# Reading a minibinder's interface with YlqD

The binder covers a surface of the Eubacteriales YlqD protein where two helices lie beside a set of strands. The helices mix acidic and polar side chains with leucines, while the strands offer isoleucine, valine and exposed backbone. The binder itself has 69 residues and three helices.

Target sequence: MSNITIFREIMLKQIITEEGKETSRKELREQLVALNNQQIEFEDKKKKTLTEFSLKGADGAQLDRIRQKFDAEASDFHVRRDELRMNMDALEELVVGEEVVIGSVEGPYDLKVGDTLDGAVNAEIILKDGVVVEIRQ

Starting binder: MRSLAGASWTFLYLLLIIMIKLLRAGTPRSRRFFDQAQRALEEGLRERDGADARILRRLLREVVREARR

The two are predicted to dock like this:
């Protein structure tokens, strides 16, 4: 008997590409535009809601409570916009060509007499944009 | 408004990479951006199925688990 099957850890590495960064820039910019539009809609809704409650006889304390709810939610738009801008910055800091370990998978490996252990301990799957482009073992 | 349900797999994998890099930075500021990227990635994966979605969900869980340590 000159072989044995073991399970090995196979590292998953993603290569950063300029095409992947450009696709992601477009998607982050679209999210920023959508967020800005949501804020415009939110401010219009706030104005309409306060007007409706005022016309229905809400007193100053009731209107203040409603306004405070809207204002607390409004601060979220500034936070979310800052988060999107920082994600855009983080994206630009990614180095094209860098291999980033994103995790691992397990798989069977057949060891035979004469094999080195490199294939059992150094197996890697290299991805570009989610597609396997290289297997190192 | 653009939904993340239509986002490319390329973008979803880059969100995971951004999360990994933000985790390694380790500042309170980077943790807030990590959390936003996590929410975006979870939204993008919500309606997806198949082996690719399953793998990316597992990788996301592992990054999130690492972040709690």
């Amino acid at each position: 008997m000159s072989n044995i099957t073991i399970f090995r850890e196979i590292m998953l590495k993603q290569i950063i590409t300029e095409e992947g960064k450009e696709t992601s820039r477009k998607e982050l910019r679209e999210q920023l535009v959508a967020l800005n539009n949501q804020q415009i809609e939110f401010e219009d809704k706030k104005k309409k809601t306060l007007t409706e409650f005022s016309l229905k006889g809400a007193d100053g304390a009731q209107l203040d409570r409603i306004r405070q709810k809207f204002d607390a939610e409004a601060s979220d738009f500034h936070v979310r916009r800052d988060e999107l801008r920082m994600n855009m910055d983080a994206l630009e800091e990614l180095v094209v060509g860098e291999e980033v370990v994103i995790g691992s998978v397990e798989g069977p490996y057949d060891l035979k007499v004469g094999d080195t252990l490199d294939g059992a301990v150094n197996a890697e799957i290299i991805l570009k944009d989610g597609v396997v482009v290289e297997i190192r073992q | 408004m653009r939904s993340l349900a239509g986002a490319s797999w390329t973008f979803l994998y880059l969100l995971l990479i951004i999360m990994i890099k933000l985790l390694r930075a380790g500042t309170p500021r980077s943790r807030r951006f990590f959390d936003q990227a996590q929410r975006a990635l979870e939204e993008g994966l919500r309606e997806r199925d198949g082996a690719d979605a399953r793998i990316l969900r597992r990788l996301l869980r592992e990054v999130v688990r690492e972040a709690r340590r």

Every structure and binding outcome here is computed, and none has been measured. Each candidate is built on, and compared with, the best design so far, called the reference.

## 1. R2K

Does it matter which positive residue sits in the binder's opening loop? R2K leaves predicted binding about the same. Lysine keeps arginine's salt bridge to target E30 but loses the packing against it, so charge may be enough. The starting design remains the reference.

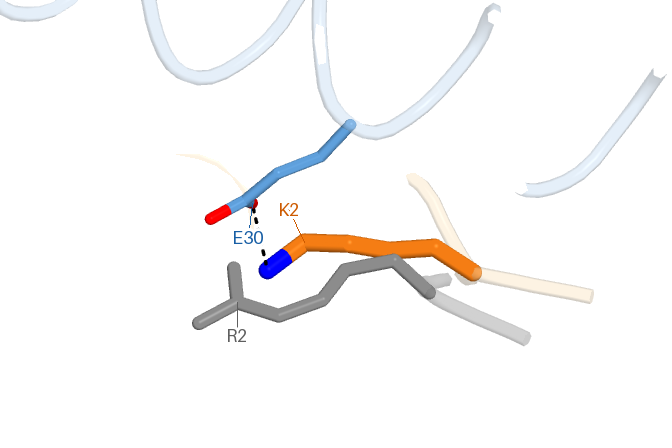
R2K beside target E30, with the old side chain gray, the new one orange and target residues blue. Each close-up shows one of several predicted models, with close polar atoms joined by dashes; the discussion ignores those that don't recur across predictions.

## 2. L14Y

What happens when L14Y puts a ring on helix 1? The candidate is predicted to bind far more tightly and becomes the reference. Leucine packed only against target G20. Tyrosine also reaches target I16, K21, S24 and L94, and hydrogen-bonds to the backbone of T17. Glycine has no side chain, which probably leaves room for the ring, while the hydroxyl anchors it.

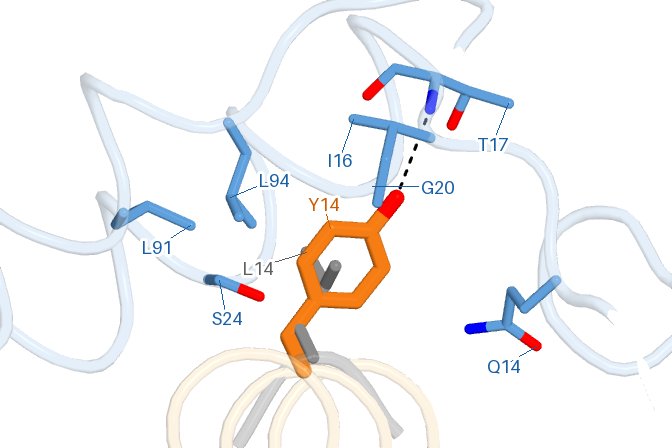
L14Y among target I16, T17, G20, S24 and L94.

## 3. L4Y/Y14K/L59Q

How does L4Y/Y14K/L59Q fare, altering the opening loop and helices 1 and 3? It is predicted to weaken binding greatly and is discarded. No reliable pose emerges, so new contacts cannot be read. Losing the ring over target G20 is a plausible cause, but the other substitutions may contribute.

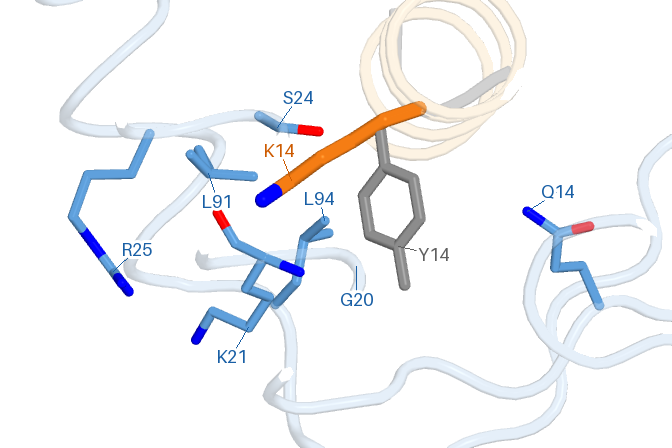
Y14K laid onto the reference pose, near target G20, K21, S24 and L94.

## 4. E62Y

What does a tyrosine do on helix 3? With E62Y, the binder is predicted to bind more weakly, so glutamate stays. Glutamate only grazed target S104, whereas tyrosine lies against target I102 and G103. Elsewhere, binder M1 loses its backbone hydrogen bond with target Q38, and binder R39 its salt bridge with target E83. Those losses may outweigh the added packing.

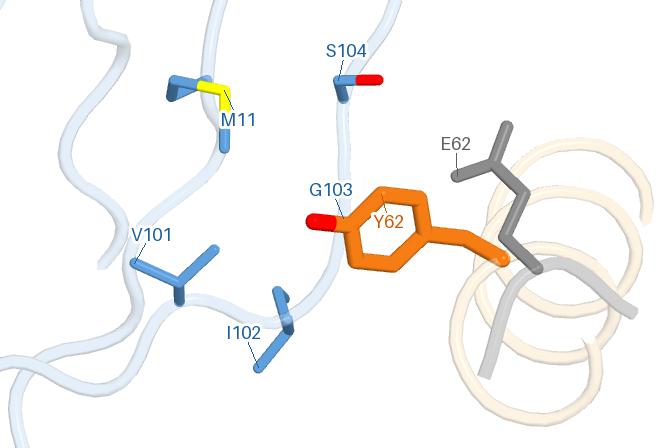
E62Y beside target I102, G103 and S104.

## 5. I17T

Suppose I17T makes a helix 1 residue smaller and more polar: what follows? Predicted binding hardly moves, and the reference stands. Isoleucine touched target Q14, I16, L94, V100 and I102; threonine keeps only V100. New contacts from binder S8, T10 and Y13 may compensate.

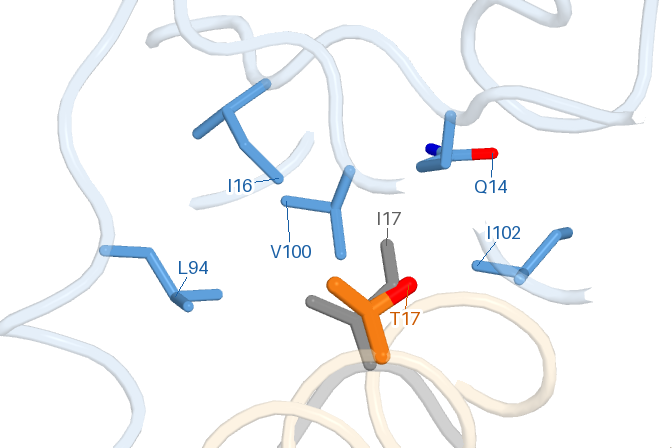
I17T among target Q14, I16, L94, V100 and I102.

## 6. T10H/I17W/R39K

What about T10H/I17W/R39K, with two rings on helix 1 and a lysine on helix 2? This candidate is predicted to bind much more weakly and is dropped. In the reference, binder T10 lies against target G20 and T23, binder I17 occupies a largely hydrophobic patch, and binder R39 pairs with target E83. The rings may crowd the interface, but without a dependable pose that is conjecture.

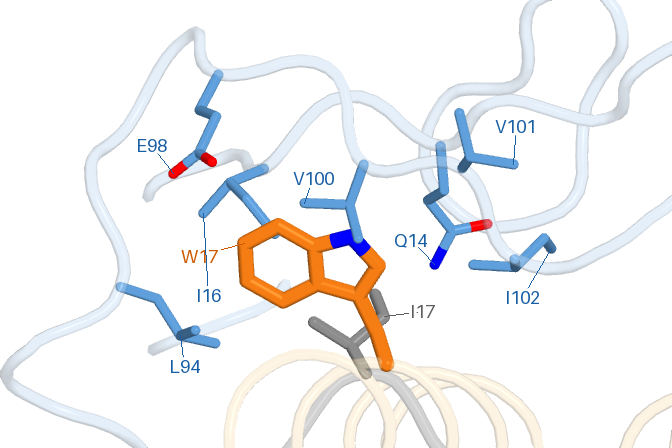
I17W laid onto the reference pose, near target I16, L94, V100 and I102.

## 7. I20W

How is tryptophan received a turn further along helix 1? I20W makes little predicted difference and is not kept. Both side chains rest on target I102, and tryptophan adds a hydrogen bond to its backbone. Meanwhile binder K21 loses its salt bridge to target E98, possibly offsetting the gain.

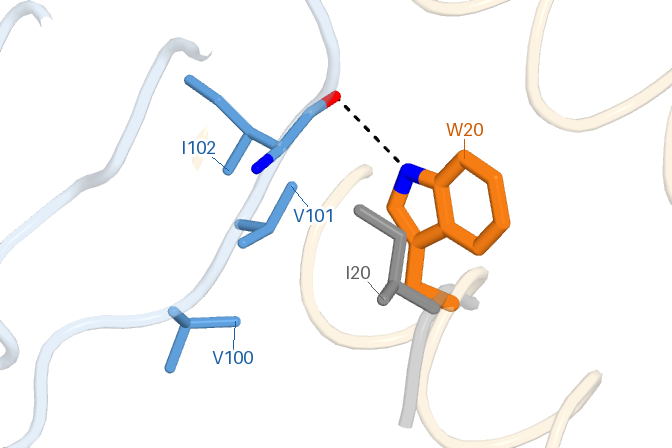
I20W beside target V100, V101 and I102.

## 8. R58W

What comes of trading charge for a ring on helix 3? R58W is predicted to bind about as tightly as the reference, which stays. Arginine's hydrogen bond to the backbone of target S104 gives way to packing on target L12 and V105, while binder R2 loses its salt bridges. The exchange appears roughly even.

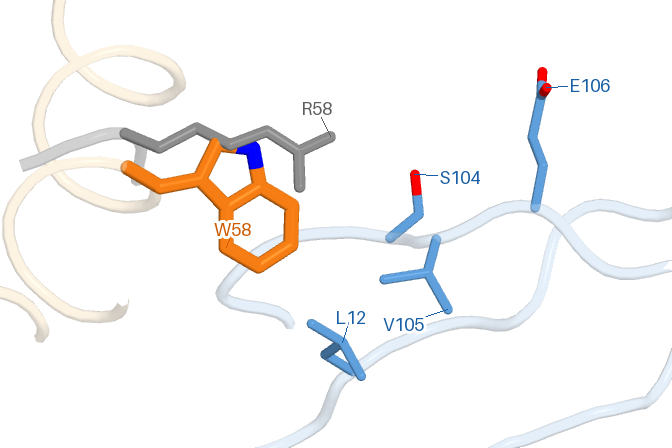
R58W beside target L12, S104 and V105.

## 9. R58N

And if the same position takes a short amide, as in R58N? Predicted binding is essentially unchanged, as is the reference. Asparagine makes no lasting contact with the target, suggesting that arginine's bond to target S104 contributes little.

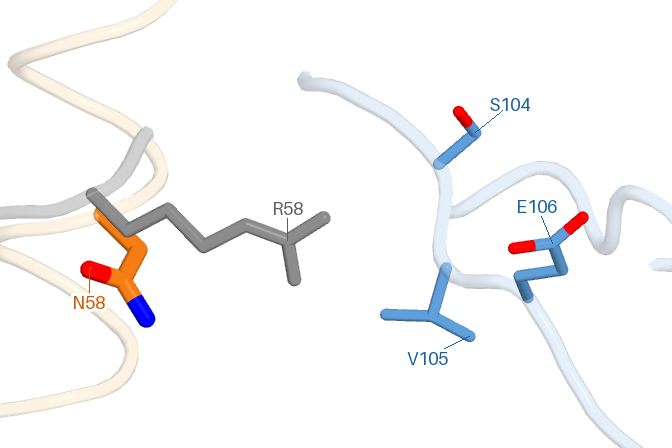
R58N near target S104, V105 and E106.

## 10. A40M

What does a longer side chain do on helix 2? A40M is predicted to strengthen binding, giving a new reference. Alanine had no stable contact, but methionine reaches target L28 and L84, one on each helix. Its length and flexibility probably let it fill space that alanine left empty.

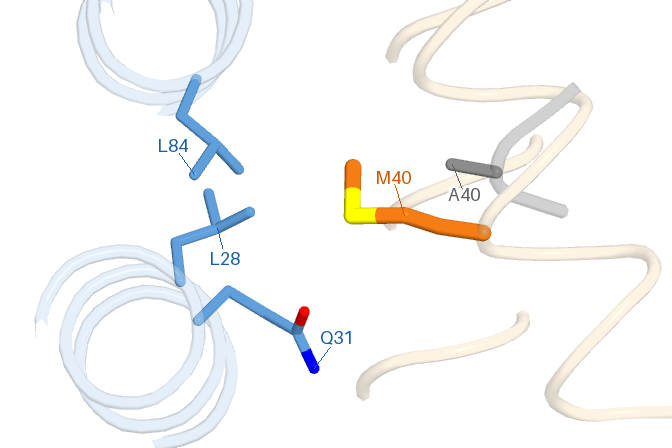
A40M beside target L28, Q31 and L84.

## 11. M1K/F33Y/R39Q

Where does M1K/F33Y/R39Q, at the amino terminus and on helix 2, leave the binder? Its predicted binding is level with the reference, and nothing is carried forward. Lysine replaces a loosely contacting methionine and brings positive charge near target R80. Tyrosine keeps phenylalanine's contacts with target E83, M86 and N87, while glutamine gives up the E83 salt bridge. New hydrogen bonds from binder S8 and Q36 may balance these costs.

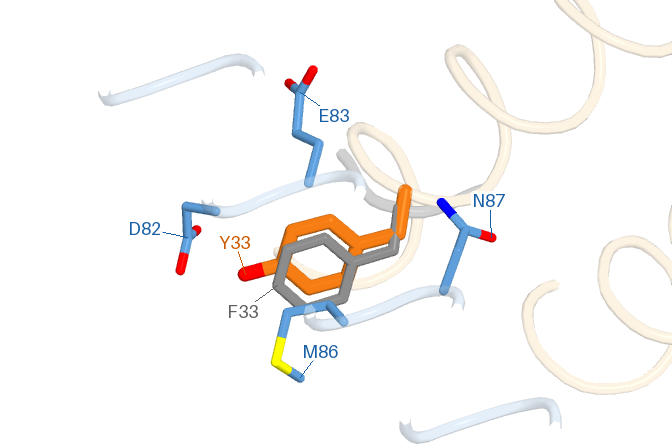
F33Y beside target E83, M86 and N87.

## 12. L4M

Does methionine change things in the opening loop? L4M is predicted neither to strengthen nor to weaken binding appreciably, so leucine stays. Leucine only brushed target E27 and Q31, whereas methionine settles against Q31. Binder S3 and S8 gain hydrogen bonds as binder R2 lets go of target E30, so the loop seems to have comparable alternative arrangements.

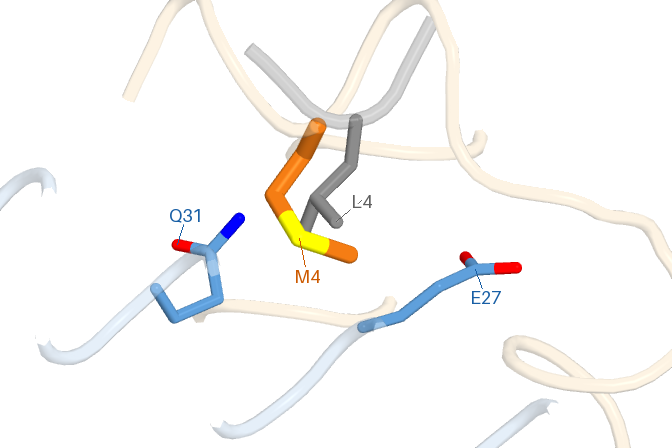
L4M beside target E27 and Q31.

## 13. M40H

How does histidine compare with methionine on helix 2? M40H is predicted to weaken binding, and methionine is retained. Histidine still touches target L84 but loses L28, and the backbone hydrogen bond between binder F33 and target N87 disappears. A compact, rigid ring seems less able to span the two target helices.

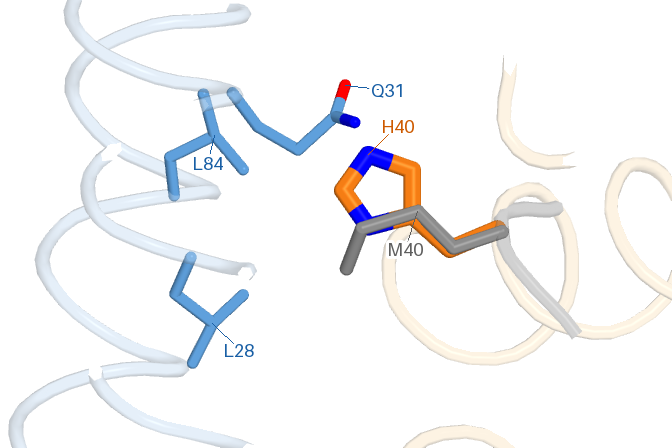
M40H beside target L28, Q31 and L84.

## 14. Y13F

What happens when Y13F removes a hydroxyl from helix 1? The candidate is predicted to bind about equally well, and the reference holds. Either ring rests on target I102, so the hydroxyl appears dispensable here.

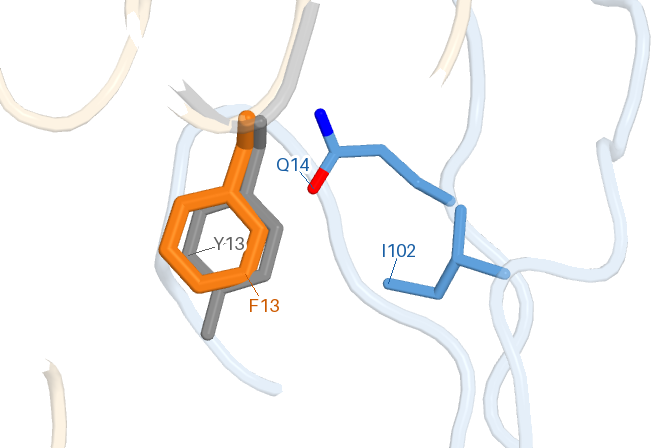
Y13F near target Q14 and I102.

## 15. F11Y/Y14Q/R29W

What follows when F11Y/Y14Q/R29W reshuffles the aromatics of helices 1 and 2? Binding is predicted to weaken sharply, and the candidate is set aside. It cannot be placed on the target with confidence. In the reference, binder F11 covers target S24, E27 and L28, while binder R29 has no persistent partner. As in candidate 3, losing binder Y14 is a likely factor, though neither candidate isolates it.

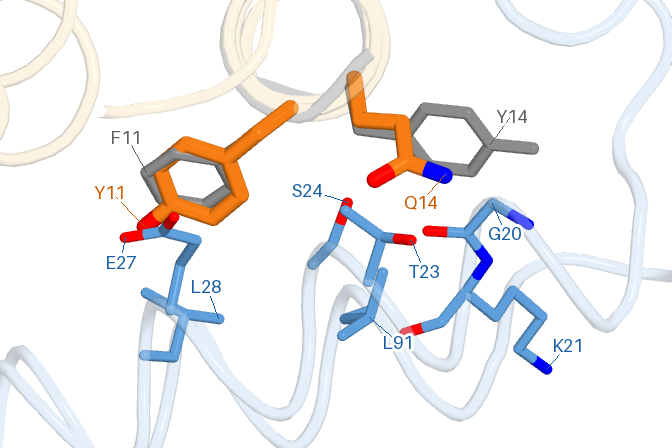
Y14Q and F11Y laid onto the reference pose, near target G20, S24, E27 and L28.

## 16. A25R/F33A/L59R

What does one substitution in each helix, A25R/F33A/L59R, add up to? The binder is predicted to bind more tightly, and this becomes the reference. Binder R25 forms a salt bridge with target E93, where alanine had no steady partner. Binder R59 keeps leucine's packing on target I102 and G103 and adds a hydrogen bond to the V101 backbone. Binder A33 preserves the contacts with target E83, M86 and N87 without a ring. Arginine's long stem and polar tip plausibly suit both of its sites, but the credit belongs to the set.

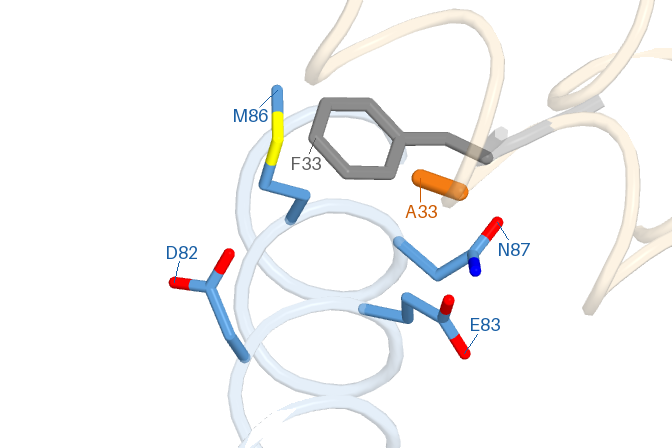
F33A beside target E83, M86 and N87.

## 17. I18L/R29E/A37L

How do two leucines and a charge reversal play out across helices 1 and 2? I18L/R29E/A37L leaves predicted binding much as it was and is not adopted. Binder position 18 keeps target L91 but trades N87 for A90 and L94, while binder L37 presses on N87, which alanine hardly reached. Binder E29 still touches target M86 but loses arginine's salt bridge to D82. Gains and losses may cancel.

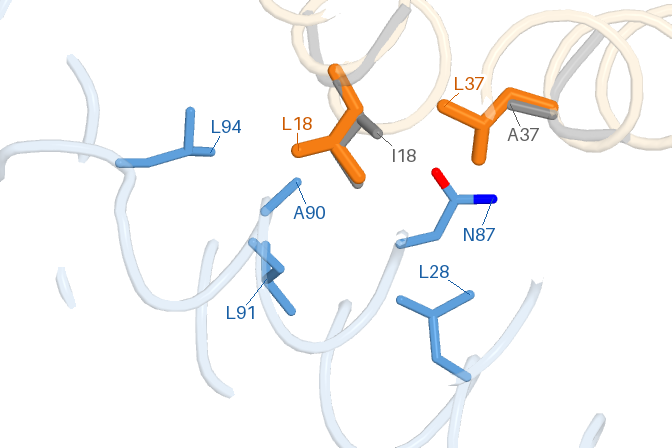
I18L and A37L among target N87, A90, L91 and L94.

## 18. Q36F/M40Q/R59Q

What is the effect of Q36F/M40Q/R59Q on helices 2 and 3? Predicted binding stays about level, so the reference is kept. Phenylalanine retains packing on target E83 and L84 without glutamine's hydrogen bonds. Binder Q40 replaces methionine's packing with a hydrogen bond to target Q31, and binder Q59 stays against target I102 and G103 but loses the bond to V101. The contacts do not explain why these losses cost so little.

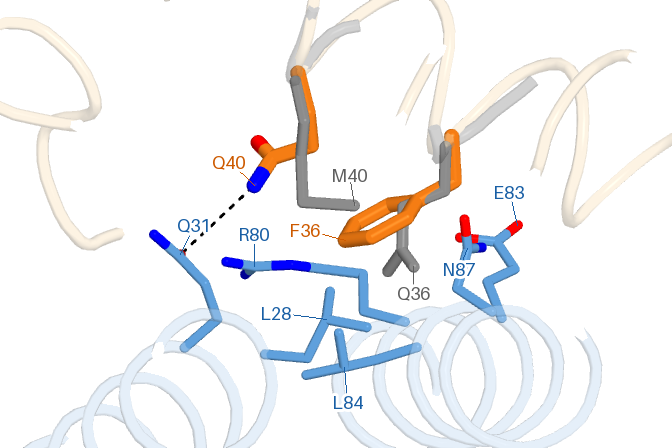
Q36F and M40Q among target Q31, E83, L84 and N87.

## What the target wants from a binder

The best design overall is candidate 16, which carries L14Y/A25R/F33A/A40M/L59R and is predicted to bind far more tightly than the start.

Final binder: MRSLAGASWTFLYYLLIIMIKLLRRGTPRSRRAFDQAQRMLEEGLRERDGADARILRRRLREVVREARR

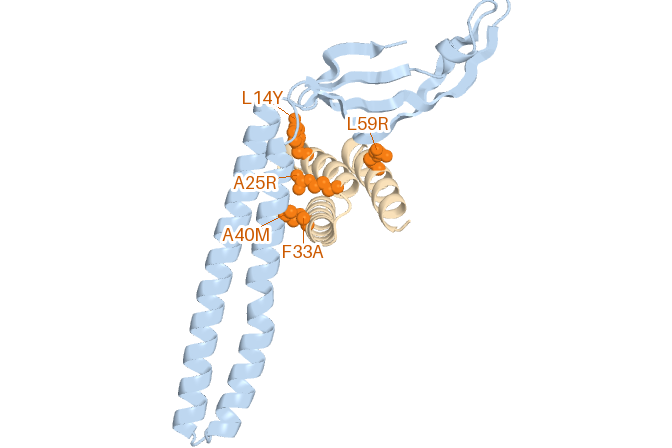
The final complex, with the target pale blue, the binder pale orange and side chains that differ from the start as orange spheres.

The predictions most clearly favor tyrosine at binder position 14, covering target G20 and bonding to the T17 backbone. Around it, binder F11, I17 and I18 supply hydrophobic packing, and either tyrosine or phenylalanine serves at 13. At binder position 40 they favor a long, flexible side chain: methionine outperforms alanine and histidine, while glutamine is tolerated alongside other substitutions.

Arginines at binder positions 25 and 59, facing target E93 and the V101 backbone, are favored as a set with alanine at 33. Binder Q36 contacts target E83, L84 and N87, although its hydrogen bonds may be replaceable. The substitutions tried singly at binder positions 2, 4, 20 and 58 make little predicted difference.

The predictions argue against histidine at 40, tyrosine at 62, and the combinations that remove Y14 or put rings at both 10 and 17. They also favor judging each new contact against whatever the rest of the interface gives up.